Fitting a nanobody to glycerol-3-phosphate cytidylyltransferase

This site on bacterial glycerol-3-phosphate cytidylyltransferase posed a mixed chemical problem. Aromatic rings, which suit greasy partners, lay among charged side chains and backbone groups, which need polar partners once water is displaced. A binder had to satisfy both.

The target sequence was: MEKVITYGTFDLLHWGHIRLLERARALGDHLTVVLSTDEFNKLKGKEAFHNFEQRKYLLEAIKHVDVVIPETAWDQKITDIQSNEINIFVMGDDWEGQFDFLTPYCDVCYLERTKDISTTYIKEQLAQA

The starting nanobody was: QVQLVESGGGLVQAGGSLRLSCTASGYKGIFALMAWYRQAPGKERELVAAIFPEGITNYADSVKGRFTISRDNTKNTVSLQMDSLKPEDTAVYYCNAKIPGGSSPSAEEFWGQGTQVTVSS

Positions were numbered sequentially along each chain, with no antibody scheme. Every structure and outcome here was a computer prediction, and none was measured.

At the start, the nanobody's CDR1 loop reached target L43, K44, W74, W95 and Q98. CDR2 covered target W74, D75 and the helical residues Q98, F99 and F101, while CDR3 met target H17, K44, K46, D94 and W95. Framework Y37 hydrogen-bonded to target Q98. Each variant was made from the running best and compared with it, and all edits were to the binder.

1. The first variant changed L to M at position 33 in CDR1 and F to M at position 52 in CDR2. Computed binding went down sharply. L33 had rested against target W95 and Q98, and F52 against Q98, F99 and F101, but now the model could not place the binder reliably. Flexible methionines may have been poor substitutes for a branched chain and a flat ring, though neither edit was tested alone.

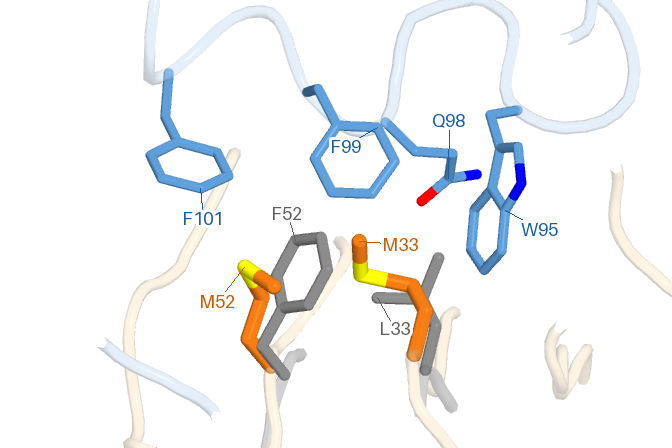
The edits at 33 and 52 are shown with old side chains in gray, new ones in orange, and target W95, Q98, F99 and F101 in blue. Only one of the repeated predictions is pictured each time, with dashes for its possible hydrogen bonds; the text follows the consensus of the predictions, so the two can differ.

2. Changing N to H at position 58 in CDR2 brought a large predicted loss. The asparagine had hydrogen-bonded to the backbone of target Q98, whereas histidine found no lasting partner. Its ring probably could not reproduce the amide's geometry, and new contacts from binder P105 to target M91 and W95 did not compensate.

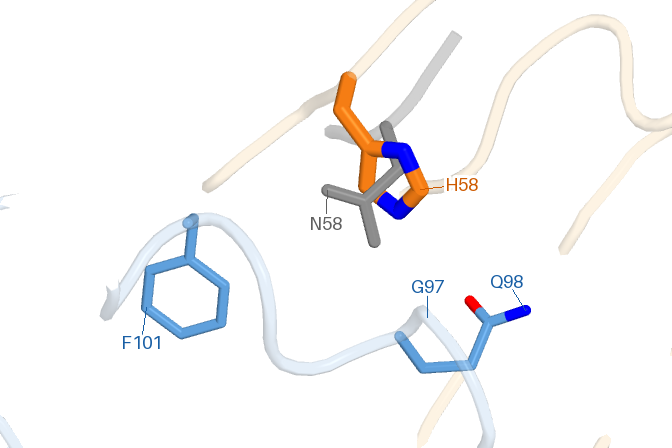
N to H at position 58 appears near target G97, Q98 and F101.

3. Two CDR2 edits, F to W at position 52 and I to Y at position 56, were together expected to hurt. W52 kept the old contacts and added target W95 and a hydrogen bond to the Q98 backbone, while Y56 stayed on F101. Elsewhere, binder P100 gained target W95, but binder A107 lost its backbone bond to target D94. The larger rings may have nudged CDR3 out of place.

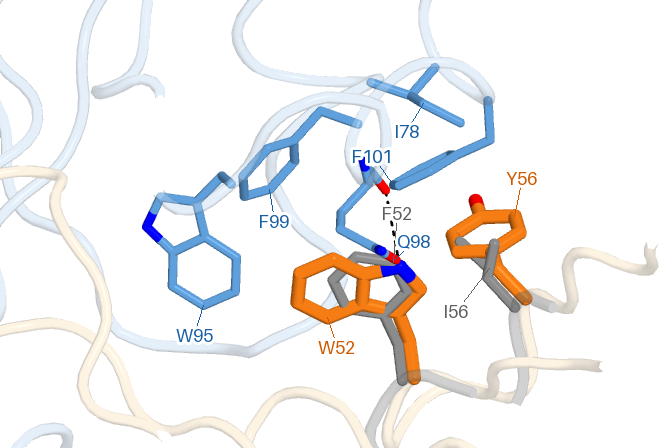
The edits at 52 and 56 are drawn with target I78, W95, Q98, F99 and F101.

4. In CDR3, P to G at position 105 and S to G at position 106 left computed binding about level. The old residues had touched target H17 and D94, respectively. Both glycines instead used their backbones to bond to target W95, and G105 also bonded to the G92 backbone. The new bonds may have offset lost packing and a floppier loop.

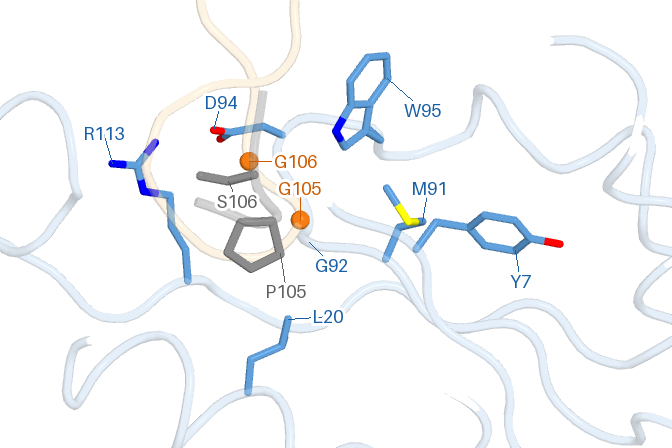
The glycine edits at 105 and 106 are shown among target Y7, L20, G92, D94 and W95.

5. This variant combined L to K at position 33, N to M at position 58 and, in CDR3, S to T at position 103. It was far inferior by the score, and no dependable complex emerged. Lysine put a charge where leucine had met target W95, and methionine removed the amide that had bonded to target Q98. Either could have been costly, while S103 had had no consistent contact to lose.

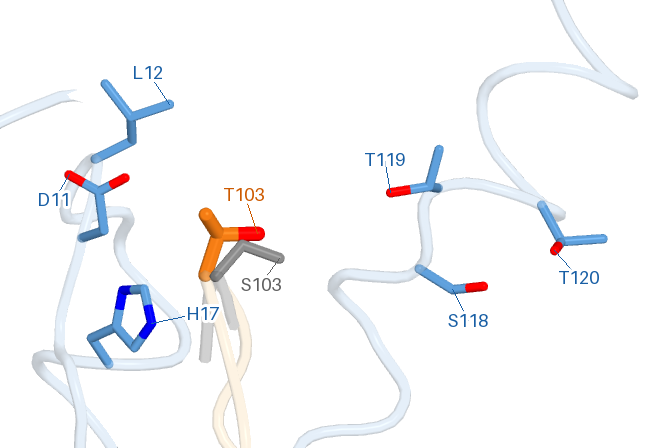
S to T at position 103 is shown near target D11, H17 and T119.

6. With S to A at position 104 in CDR3, the prediction hardly moved. Serine had only grazed target H17, whereas alanine nestled against G8 and F10 and bonded to H17 through its backbone. Binder G102 and S103 also gained contacts along target I117 to T119. The contacts did not explain why no benefit followed.

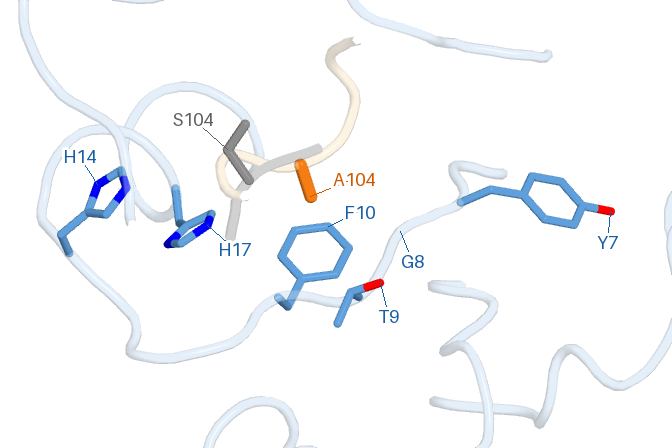
S to A at position 104 appears beside target G8, F10 and H17.

7. Changing I to M at position 30 in CDR1 and S to W at position 106 produced neither a clear predicted gain nor a loss. M30 kept the backbone bond to target L43 and the contact with W74, but no longer leaned on L43. W106 spread beyond target D94 to L20, G92, L111, E112 and R113, while binder K98 lost its bond to the D94 backbone. These changes may have cancelled.

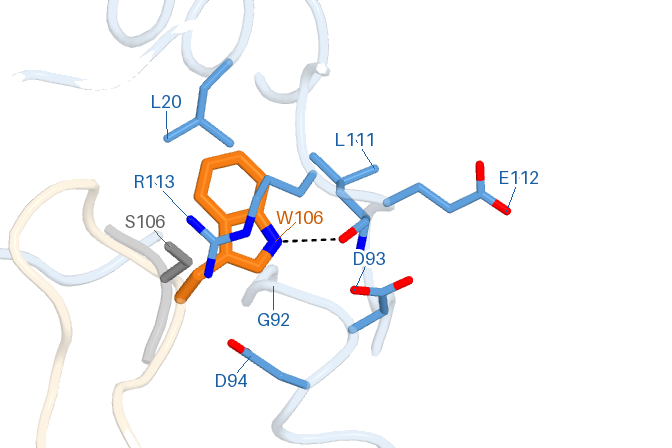
S to W at position 106 is drawn with target L20, G92, D94, L111, E112 and R113.

8. Computed binding went down with N to D at position 58. Aspartate lost the bond to the target Q98 backbone and merely brushed G97, despite new CDR3 contacts with target H14, K46 and T119. It is shaped like asparagine but cannot ordinarily donate a side-chain hydrogen bond. Together with the histidine result, this suggested a need for a precisely placed donor.

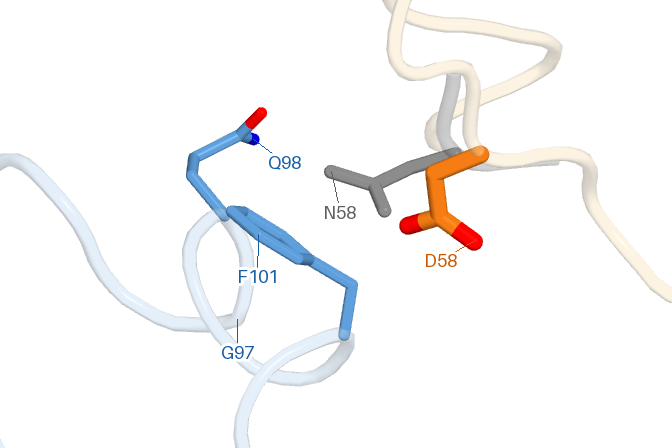
N to D at position 58 is shown near target G97, Q98 and F101.

9. G to R at position 29 in CDR1, I to R at position 56 and S to T at position 104 were expected to hurt badly. No trustworthy binding arrangement was found. G29 had lain close to target L43, K44 and G45, I56 against F101, and S104 at the edge of H17. Arginine may have been too bulky at the first position or too polar at the second, but the causes could not be separated.

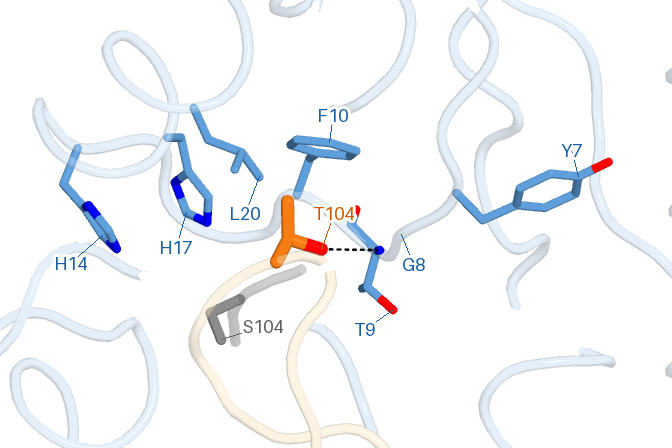
S to T at position 104 appears among target G8, F10, H14 and H17.

10. Changing I to S at position 99 in CDR3 gave a predicted gain, and this variant became the running best. Isoleucine had pressed against target K46, while serine only skimmed K44. Reduced contact did not itself explain the gain. A small polar residue may have suited these lysines better, or given the loop room to settle.

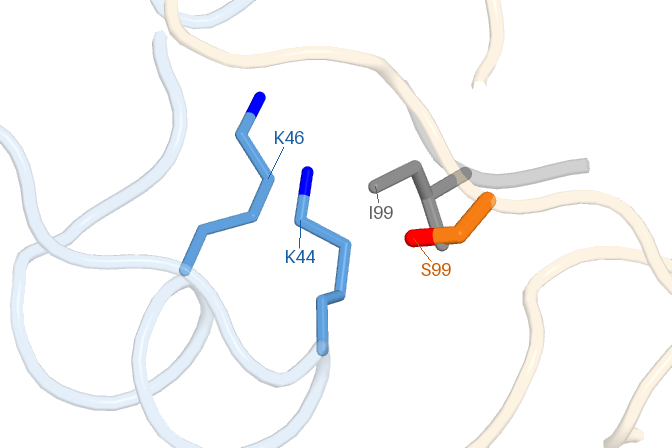
I to S at position 99 is shown with target K44 and K46.

11. Three CDR3 edits followed: G to L at position 102, S to T at position 106 and A to P at position 107. Computed binding went up, and all were carried forward. G102 had scarcely reached target K46 and T120, but leucine lay against K46, E47 and A48 and made a backbone-to-backbone bond with D11. T106 hydrogen-bonded to target R113, which serine had only brushed. P107 gave up alanine's backbone bond to target D94, as proline has no amide hydrogen, but sat against D94 and W95. Better filling and a stiffer loop were plausible contributors, though no edit was isolated.

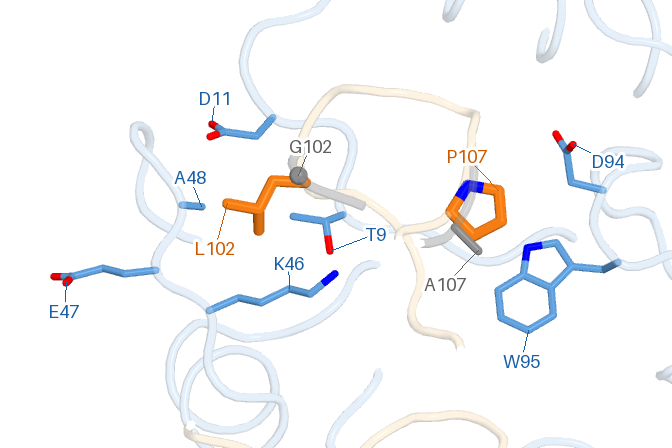
The edits at 102 and 107 are drawn with target D11, K46, E47, A48, D94 and W95.

12. The CDR2 pair of E to Y at position 54 and N to Y at position 58 caused a steep predicted loss. The model gave no reliable placement. E54 had lain against target W74 and D75, while N58 by now made only glancing contact with G97 and Q98. One or both rings may have been too large for the space.

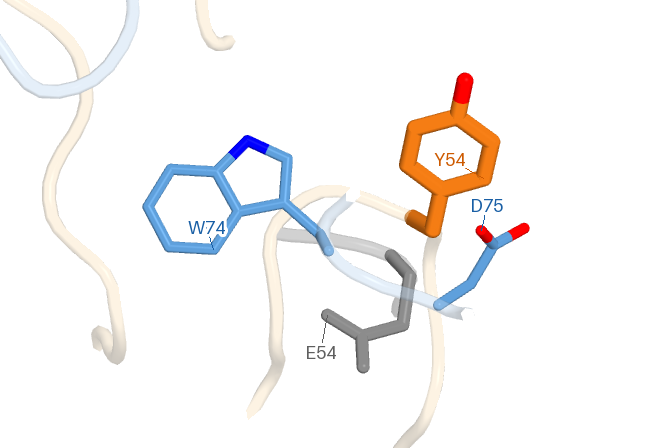
E to Y at position 54 appears beside target W74 and D75.

13. G to Q at position 29, I to V at position 56 and L to Y at position 102 made a variant that was much inferior by the score. Q29 pressed on target G45, and V56 kept F101. Y102 left leucine's site and its D11 bond for target Y7, G8 and M91. Binder Y27 and I30 also lost their bonds to the backbones of target K44 and L43, suggesting that added bulk had unseated both CDR1 and CDR3.

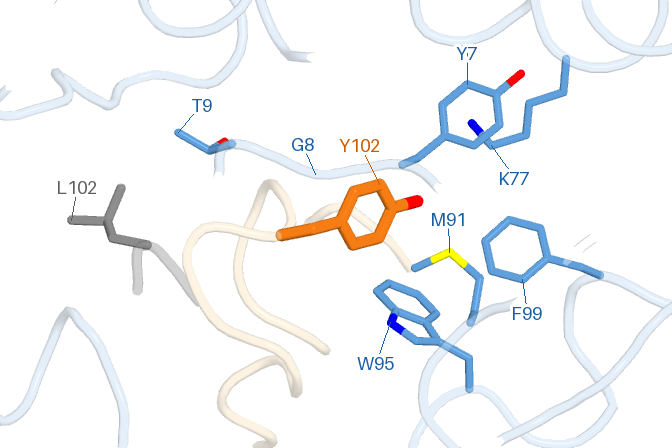
L to Y at position 102 is shown near target Y7, G8 and M91, with the old binder laid onto the new pose.

14. Y to W at position 27 in CDR1 and A to Q at position 50 in CDR2 were expected to help, and both joined the running best. W27 kept the bond to the target K44 backbone and added contact with K46, whose long side chain suits a broad ring. Alanine had hardly reached target Q98, but Q50 lay against it and hydrogen-bonded to both its backbone and side chain. Binder K98 also gained a bond to target Q98. Either edit, or both, could have supplied the gain.

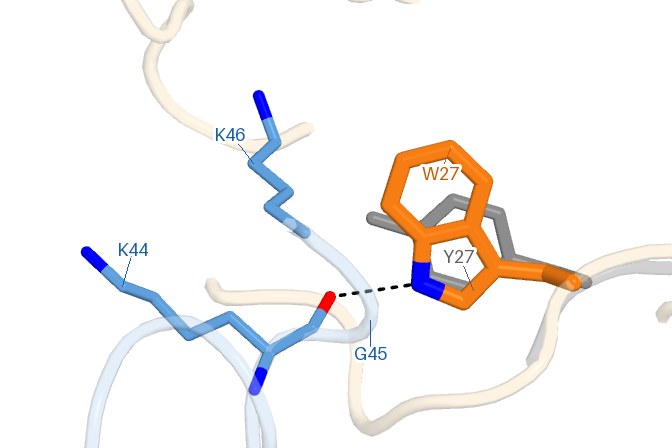
Y to W at position 27 is drawn with target K44, G45 and K46.

15. Computed binding fell a long way with F to L at position 52 and S to F at position 104. L52 kept target F101 but lost F99, and binder Q50 lost its bond to the target Q98 side chain. F104 reached target L20, where serine had had no regular partner. Shrinking the side chain at 52 may have loosened the aromatic patch, although the new ring could also have disturbed CDR3.

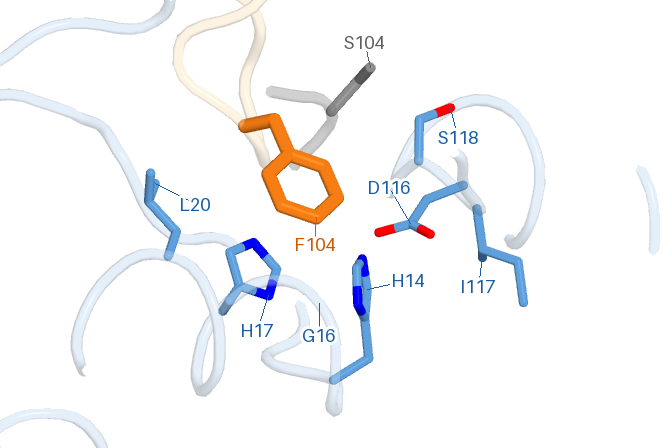
S to F at position 104 appears near target H14, H17 and L20.

16. In CDR1, G to S at position 29 and L to Y at position 33 gave a heavy predicted loss. No credible complex was modelled. Serine added a side chain close to target L43, K44 and G45, and tyrosine enlarged the residue facing W95 and Q98. Crowding at either position was a possible cause.

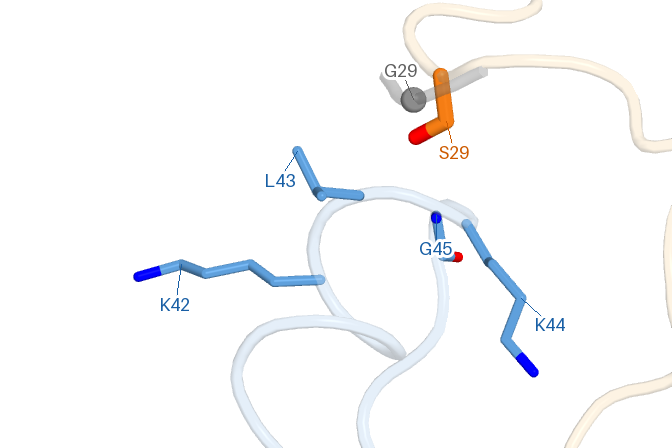
G to S at position 29 is shown beside target K42, L43, K44 and G45.

The overall best was variant 14, which carried W27, Q50, S99, L102, T106 and P107. Its predicted binding was far better than the start's, and its interface was modelled with confidence.

Its sequence was: QVQLVESGGGLVQAGGSLRLSCTASGWKGIFALMAWYRQAPGKERELVAQIFPEGITNYADSVKGRFTISRDNTKNTVSLQMDSLKPEDTAVYYCNAKSPGLSSPTPEEFWGQGTQVTVSS

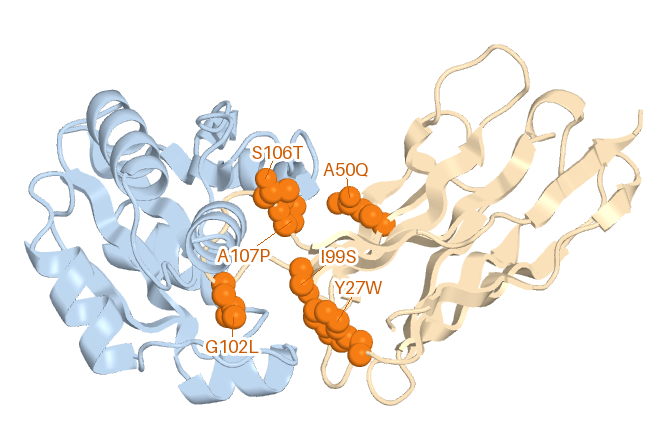
The final complex is shown with the target in pale blue, the binder in pale orange and the changed side chains as orange spheres.

What did this target want? On its aromatic side, the predictions favored binder L33 against target W95, F52 against F99 and F101, and I56 against F101, with I30, P53 and E54 around W74. Target Q98 suited polar partners, supplied by binder Y37, Q50 and K98, while binder P107 covered target D94 and W95.

Along the lysine-rich stretch, the predictions favored a large aromatic at binder 27, a small polar residue at 99 and leucine at 102. In the final model, binder W27 and I30 bonded to the backbones of target K44 and L43, and binder E108 formed a salt bridge with target K46. Binder L102 and S103 anchored CDR3 through hydrogen bonds to target F10, D11, H14, H17 and T119.

The predictions argued against histidine or aspartate in place of binder N58. Every variant that replaced G29, L33, F52 or I56 also lost ground, as did those with added aromatic rings at 54, 102 or 104, although these edits always came in combination. Overall, the predictions favored close fit and well-placed hydrogen bonds, and extra contacts alone did not ensure a gain.